Biochemist: The target is a chromo (chromatin organization modifier) domain-containing protein from Hirsutella rhossiliensis, possibly just one domain of it. The binder is a 125-residue nanobody.

Target sequence: MQGEKLWAIEAILDSKRTKQKGFQYHILWRGFDLEQATWEPLQNVVNAHIAIRDFEKHSKNKPRPTKQEVQNARLQAQQDVEESEAME

Starting nanobody: QVQLVESGGGLVQTGGSLRLSCAASGRILSTFPFGWFRQAPGKEREFVSSIRWSDGITFYANSVKGRFTISRDNAKNTVYLQMNSLKAEDTAVYYCAASKNVPAPIGSVEEVDYWGQGTQVTVSS

The two are predicted to dock like this:
Amino acid sequence: MQGEKLWAIEAILDSKRTKQKGFQYHILWRGFDLEQATWEPLQNVVNAHIAIRDFEKHSKNKPRPTKQEVQNARLQAQQDVEESEAME
Amino acid sequence: QVQLVESGGGLVQTGGSLRLSCAASGRILSTFPFGWFRQAPGKEREFVSSIRWSDGITFYANSVKGRFTISRDNAKNTVYLQMNSLKAEDTAVYYCAASKNVPAPIGSVEEVDYWGQGTQVTVSS
């Protein structure tokens, strides 16, 4: 997976946690302007390590995912990949 | 194993409208992002629009924002591109595209795993 496609994330702009959707990152997509940025659940971006590191370096007062949230997101991301591969 | 078949292309006058369809067959997943690209004579294939199948979020190239609308019909495994206010610059072969990698939108040709054969759109004055 990682050697097959480039991550298309230009930057993480923001983060938040809500009761309904849990932890999310605000994602600027490569090649798209700010009005097309989206709020993404953690499982969609959990592997964007460079973008996450850069955001955390510059955003000391913003929420970060808990260890449990990261673990749950990795399991969900793995399940999404397995579903995609099984249907090929 | 995924086949994409475009239709709806043709000749239209400037200011007119066309609706393109892309029927997907084979092992199509609701998780596959879909998009449209186009290639004008003498130019590189360029991004037009994409839709994330899982949640329906749409993306547009700046040159088509406000004029083109991408949509989907999950029951028919079909993606549509409604093209309004057509200009001569929109003349191109339009290609349906799909990618296996769900988290990111399709924004460039490098992200595409499956291509259709294309449908010609010609906008005349």
């Amino acid at each position: 997976m990682q050697g097959e496609k480039l991550w298309a994330i230009e930057a993480i702009l923001d983060s938040k946690r809500t009761k309904q959707k849990g932890f999310q990152y605000h994602i600027l997509w490569r090649g798209f302007d700010l009005e097309q940025a989206t709020w993404e659940p953690l499982q969609n971006v959990v592997n964007a390590h460079i973008a996450i590191r850069d955001f955390e370096k510059h955003s000391k007062n913003k929420p970060r995912p808990t260890k449990q949230e990261v673990q749950n997101a990795r399991l969900q991301a793995q399940q999404d990949v397995e579903e995609s591969e099984a249907m090929e | 194993q995924v086949q994409l078949v475009e239709s709806g292309g043709g000749l239209v006058q400037t200011g007119g409208s066309l609706r393109l369809s892309c029927a997907a067959s084979g092992r199509i997943l609701s998780t596959f992002p879909f998009g449209w690209f186009r290639q004008a004579p003498g130019k590189e294939r360029e991004f037009v629009s994409s839709i994330r199948w899982s949640d329906g979020i749409t993306f547009y190239a700046n040159s088509v924002k406000g004029r083109f609308t991408i949509s989907r019909d999950n029951a028919k495994n079909t993606v549509y591109l409604q093209m309004n206010s057509l200009k001569a610059e929109d003349t191109a072969v339009y290609y349906c595209a799909a990618s296996k990698n769900v988290p990111a939108p399709i924004g460039s040709v490098e992200e595409v795993d499956y291509w259709g054969q294309g449908t010609q759109v010609t906008v005349s004055s």

Where do they meet?

Structural biologist: Every structure and outcome here is a computed prediction, not a measurement. Numbering runs sequentially along each chain, without an antibody scheme. The site includes the target's aromatic W29 and F32, its strand residues T38 and E40, and an acidic, mostly helical stretch from D80 to E88. The nanobody uses its three binding loops, CDR1 to CDR3, and some framework. Each step makes swaps in the reference, the best design so far.

Biochemist: Consider R27M with I106F. Do they raise, lower, or preserve binding?

Structural biologist: They are predicted to preserve it, so the reference stands. In CDR1, R27 hydrogen-bonds to the backbone of target A86, M87 and E88, whereas methionine only grazes M87. Either residue at CDR3 position 106 just brushes target F32. Those hydrogen bonds seem dispensable.

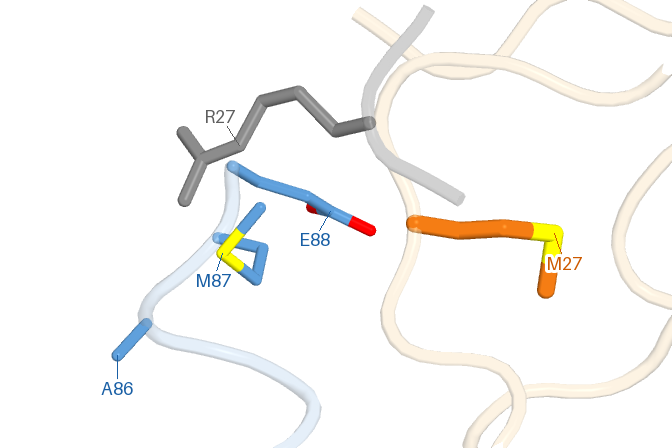
R27M beside target A86, M87 and E88, with the old side chain gray, the new one orange and target residues blue. Throughout, dashed lines are the polar contacts of just the one model drawn; the text goes by what most predictions agree on, which may be fewer bonds.

Biochemist: If the F59L variant were made, would it lose grip?

Structural biologist: Yes, its predicted grip loosens. In CDR2, F59 rests against target W29, F32 and T38. Leucine trades T38 for target Q36, and binder R27 loses its hydrogen bonds to the backbone. A flat ring probably suits this aromatic patch better than a branched chain.

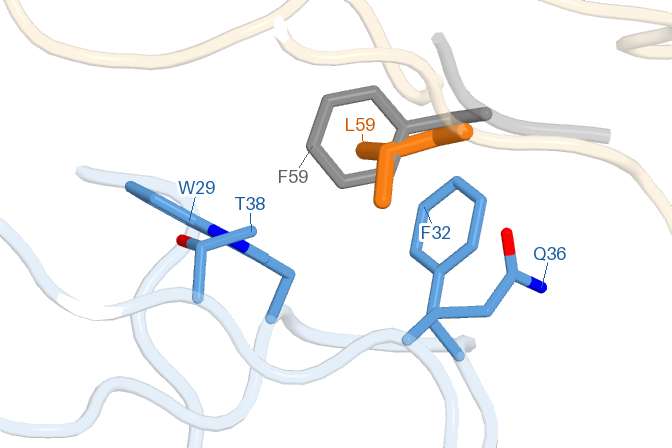
F59L among target W29, F32, Q36 and T38.

Biochemist: Would the binder swaps F32G and K100L be worth keeping?

Structural biologist: Not especially; predicted binding barely changes, so neither stays. Binder position 32 has no stable contact either way. In CDR3, K100 gives up its salt bridge to target E88, while the leucine's backbone hydrogen-bonds to target S84, perhaps compensating.

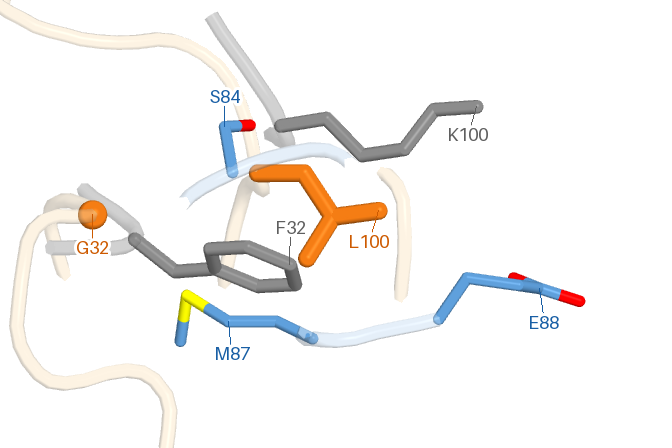
K100L and F32G, with target S84, M87 and E88.

Biochemist: Give me a call on P33L with A104S: keep, cut, or indifferent?

Structural biologist: Keep; predicted binding improves, and both enter the reference. Binder position 33 still has no lasting contact, and serine lies against target W29 as alanine did. Elsewhere in CDR1, R27 loses its hydrogen bonds, while L29, T31 and F32 gain contact with target E83, D80 and M87, respectively. The loop may settle better along the helix, but neither swap can be credited alone.

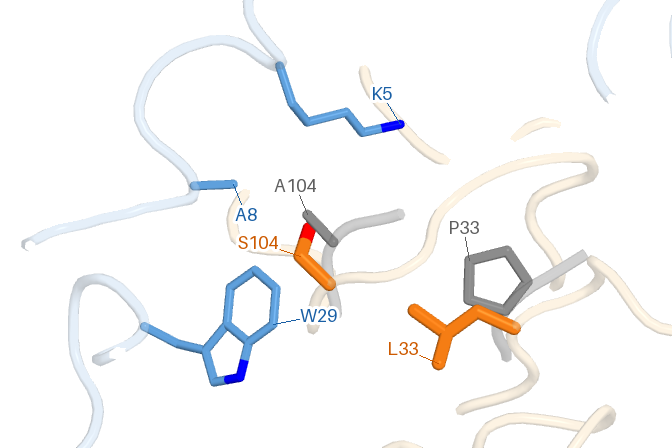
A104S and P33L, with target K5, A8 and W29.

Biochemist: Consider F59Q with P105Y. Does binding rise, fall, or hold?

Structural biologist: It is predicted to fall sharply. Binder F59 and P105 both lean on target W29 and F32 in the reference. The variant cannot be placed reliably, so its contacts are unknown, though disrupted aromatic packing is a plausible cause.

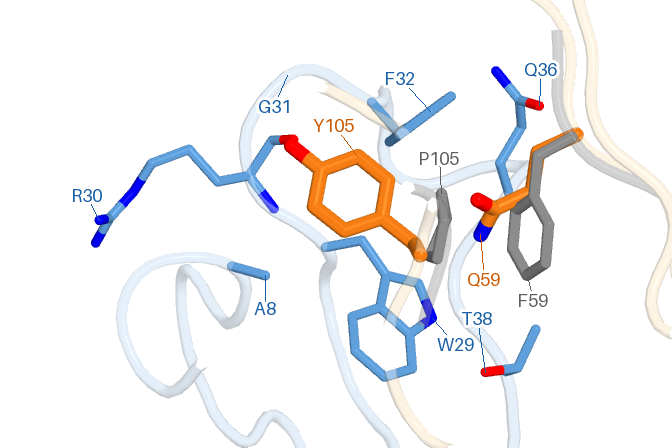
P105Y and F59Q, with target residues including W29, F32 and T38.

Biochemist: Would a P105W variant lose grip?

Structural biologist: Yes, its modelled grip loosens. The CDR3 proline sits against target W29 and F32, but tryptophan merely skims target A8. Its much larger rings probably cannot occupy the same space.

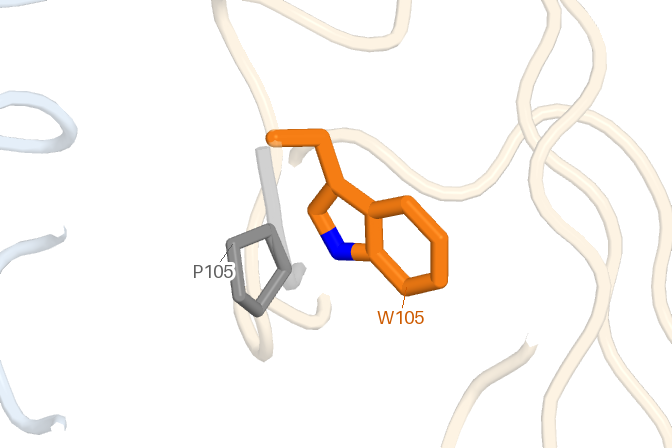
P105W, with the old binder laid onto the new pose.

Biochemist: If R52V were adopted, would it be worth keeping?

Structural biologist: No, predicted binding declines steeply. R52 in CDR2 forms a salt bridge with target E40, and with valine no dependable pose emerges. A short, uncharged side chain cannot make that pairing, which may anchor the nanobody.

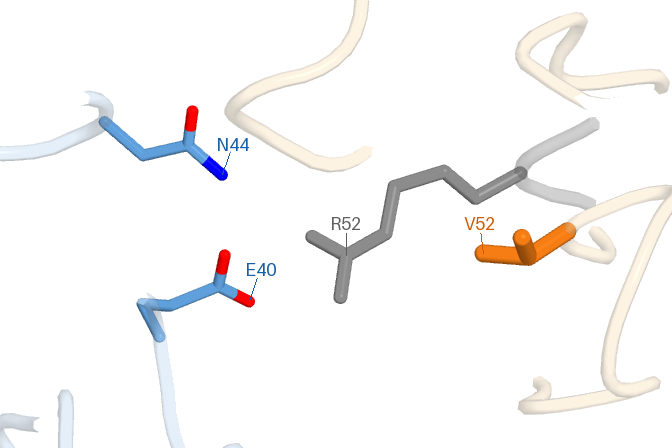
R52V near target E40 and N44.

Biochemist: Your call on P103K: keep, cut, or indifferent?

Structural biologist: Keep; computed binding improves, and K103 joins the reference. Lysine retains proline's contact with target N44 and adds a salt bridge to target D80. Bringing a positive charge to the acidic helix apparently outweighs the lost contact between binder N101 and target V81.

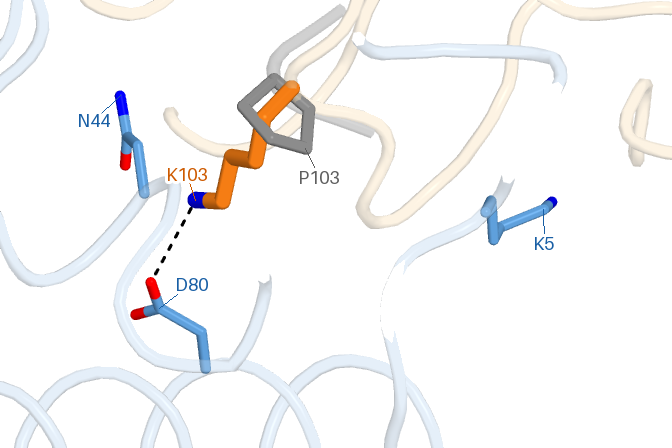
P103K with target K5, N44 and D80.

Biochemist: Consider L29S. Does it raise, lower, or preserve binding?

Structural biologist: Preserves it, by prediction, so the reference retains leucine. Serine meets the same target residues, E83 and M87, and binder K100 gains packing against target E88. A large hydrophobic side chain seems unnecessary here.

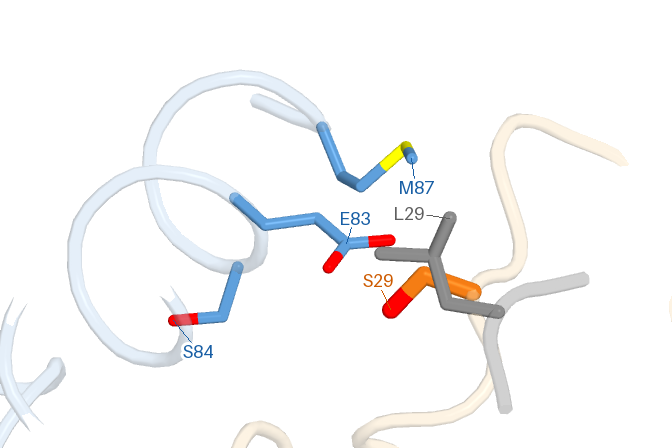
L29S beside target E83, S84 and M87.

Biochemist: If the S104M variant were made, would it lose grip?

Structural biologist: Yes, its grip is expected to loosen. Methionine keeps serine's contact with target W29 and also reaches target A8, but binder N101 parts from target D80. The extra bulk may push neighbouring CDR3 residues out of position.

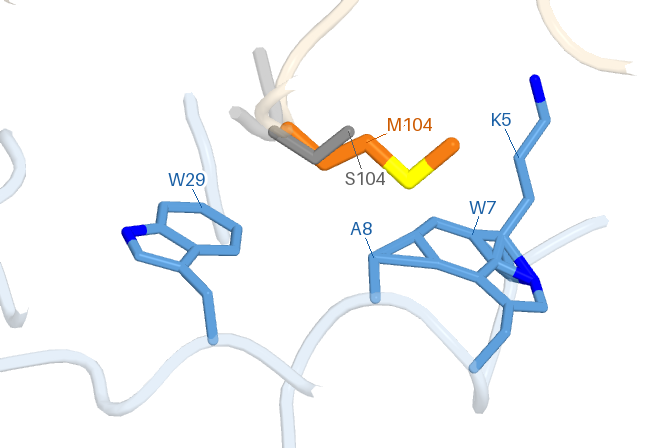
S104M with target K5, W7, A8 and W29.

Biochemist: Would P105A be worth adopting?

Structural biologist: No, modelled binding drops heavily. Where proline engages target W29 and F32, alanine hardly reaches W29. It offers less surface and lacks the ring that restrains the backbone, and either loss could matter.

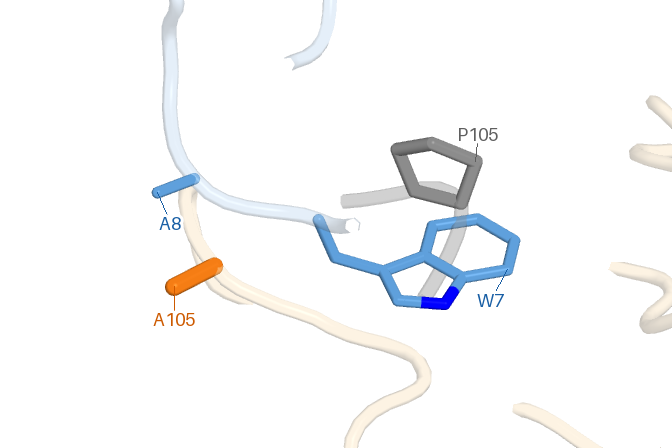
P105A near target W7 and A8, with the old binder laid onto the new pose.

Biochemist: Give me a call on T31I: keep, cut, or indifferent?

Structural biologist: Cut; predicted binding is far worse. Threonine rests on target D80, while isoleucine finds no stable partner. Binder L29 and F32 also come off the helix, despite new contacts from binder R27 and K100. A small polar group probably fits beside the aspartate better than a larger, greasy one.

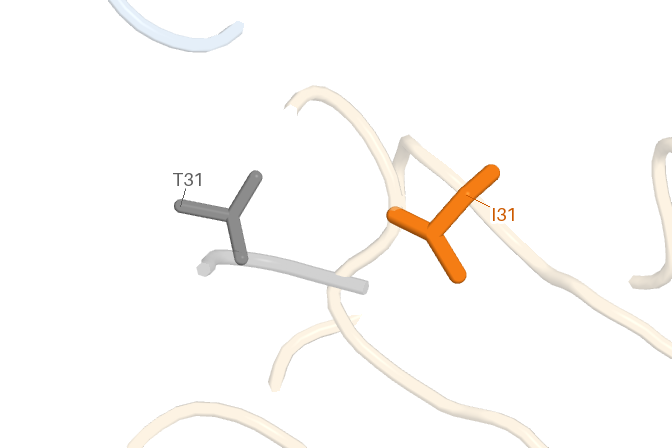
T31I, with the old binder superimposed on the new pose.

Biochemist: Consider P105M. What does it do to binding?

Structural biologist: Lowers it greatly, in the prediction. Methionine holds target W29 but loses target F32. Binder T31 and N101 leave target D80, and binder S104 leaves W29, although binder E111 meets target L6. A flexible chain here seems to unsettle the wider interface.

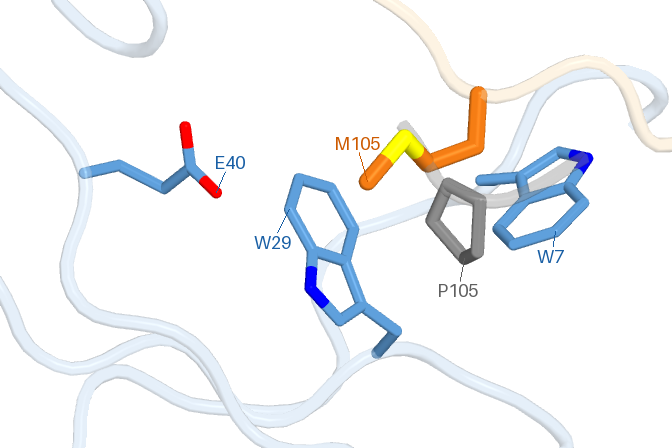
P105M with target W7, W29 and E40, the old binder laid onto the new pose.

Biochemist: Would a variant with F59V and K103Y lose grip?

Structural biologist: Yes, its predicted grip loosens severely. Valine keeps target F32 but loses target W29 and T38. Tyrosine lies against target Q2, N44, A77 and D80 and hydrogen-bonds to the A77 backbone, yet the salt bridge is gone. New contacts need not repay lost ones, though this step cannot divide the blame.

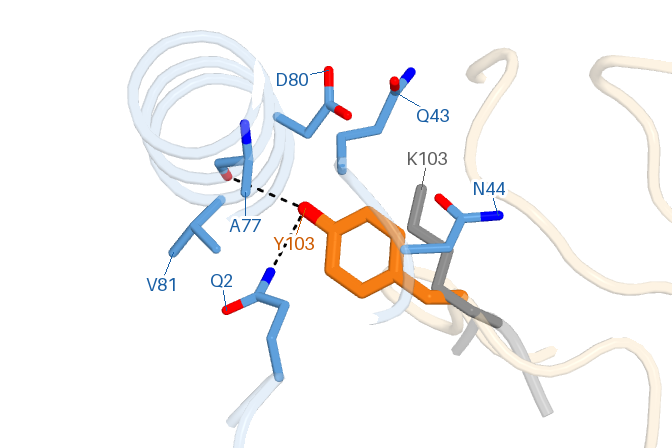
K103Y with target residues including Q2, N44, A77 and D80.

Biochemist: If K103P and E111T were adopted, would they be worth keeping?

Structural biologist: No, computed binding declines. Proline still meets target N44 but cannot pair with target D80, and binder P105 slips off target F32. Threonine loses E111's faint contact with target K5. The missing salt bridge is a likely cause, since this reverses P103K, but E111T may contribute.

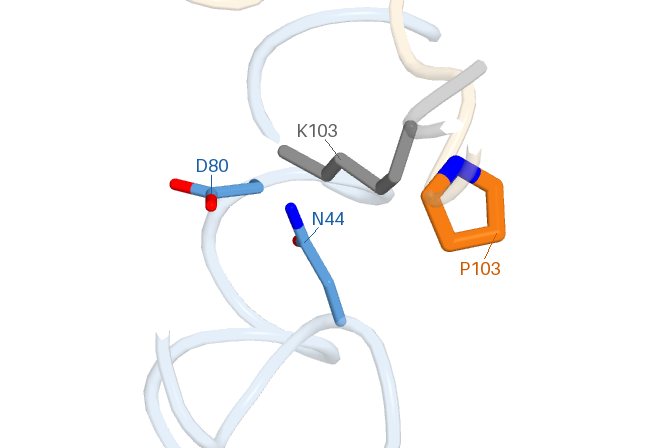
K103P beside target N44 and D80.

Biochemist: And K103I: keep, cut, or indifferent?

Structural biologist: Cut; modelled binding worsens. Isoleucine maintains contact with target N44, but target D80 loses both the salt bridge and its contact with binder N101. Hydrophobic packing appears to be a poor substitute for charge.

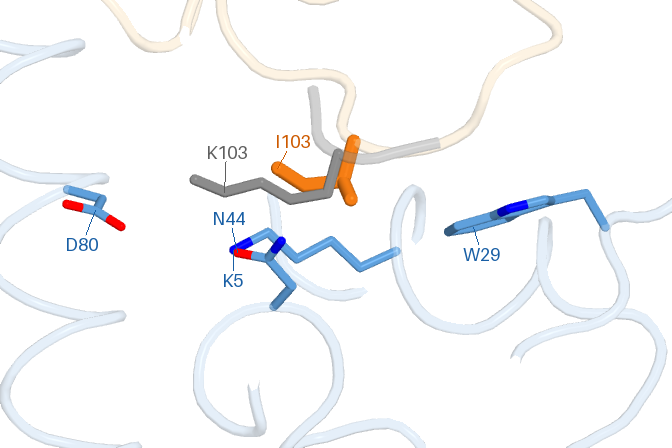
K103I with target K5, W29, N44 and D80.

Biochemist: Consider K103F. Does it raise, lower, or preserve binding?

Structural biologist: It is predicted to lower it. Phenylalanine also sits against target N44 without bridging to target D80, and no other contact changes. That points more directly to lysine's charge as the useful feature.

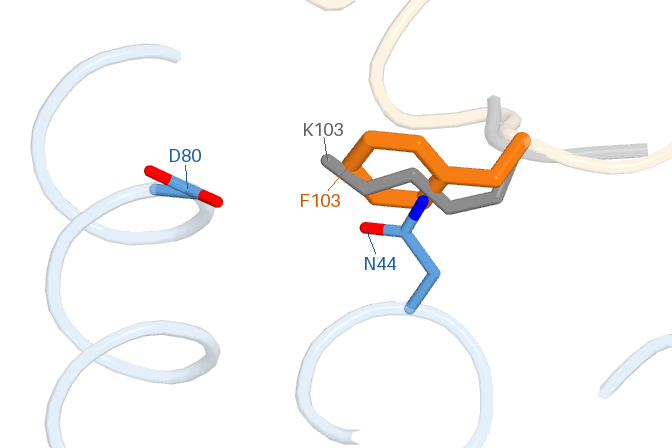
K103F beside target N44 and D80.

Biochemist: If the I106G variant were made, would it lose grip?

Structural biologist: No, its predicted grip tightens, and G106 enters the reference. Neither residue has a persistent target contact, so contacts don't explain the gain. Glycine might let the backbone beside binder P105 adopt a more comfortable shape.

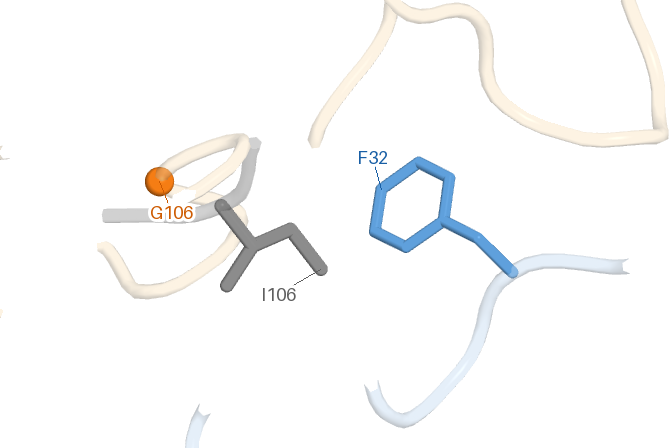
I106G near target F32.

Biochemist: Would P105V be worth keeping?

Structural biologist: No, expected binding falls a long way. Valine touches target W29 and F32 as proline does, but binder K100, K103 and S104 lose their packing against target M87, N44 and W29, respectively. That suggests proline shapes CDR3 as well as supplying a contact surface.

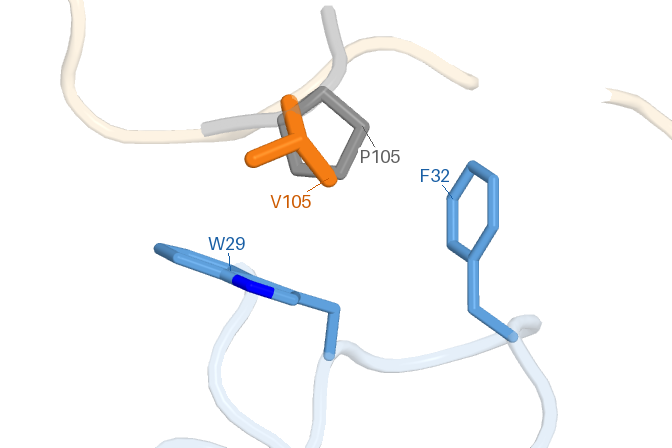
P105V against target W29 and F32.

Biochemist: Which design comes out best overall?

Structural biologist: The one carrying P33L, P103K, A104S and I106G. Its predicted binding is far better than the starting design's, and its interface is modelled with confidence.

Final nanobody: QVQLVESGGGLVQTGGSLRLSCAASGRILSTFLFGWFRQAPGKEREFVSSIRWSDGITFYANSVKGRFTISRDNAKNTVYLQMNSLKAEDTAVYYCAASKNVKSPGGSVEEVDYWGQGTQVTVSS

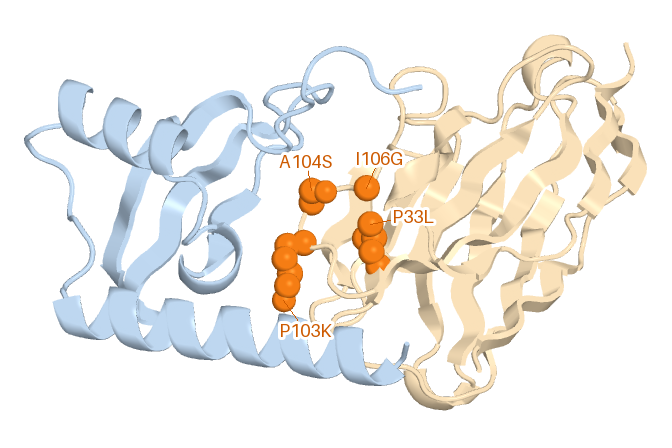
The whole final complex, with the target pale blue, the binder pale orange and side chains that differ from the start as orange spheres.

Biochemist: So what does this target want from a binder?

Structural biologist: The predictions favor rings against its aromatic patch and positive charges facing its acids. That means proline at binder 105 against target W29 and F32, and phenylalanine at binder 59 against target W29 and T38. Binder R52 pairs with target E40, and binder K103 with target D80. Framework residues F47, Y60 and K65 and CDR2's I57 also make contacts, but no swap tests them.

They also favor small residues nearby in the binder: threonine at 31, serine over methionine at 104, and glycine at 106. The benefit of L33 cannot be separated from that of S104. Binder position 29 looks tolerant, as do 27 and 100, though those two change only in paired swaps.

On this computed evidence, avoid replacing the binder's P105, trading its F59 ring for a smaller side chain, removing the charge at 52 or 103, or adding hydrophobic bulk at 31 or 104.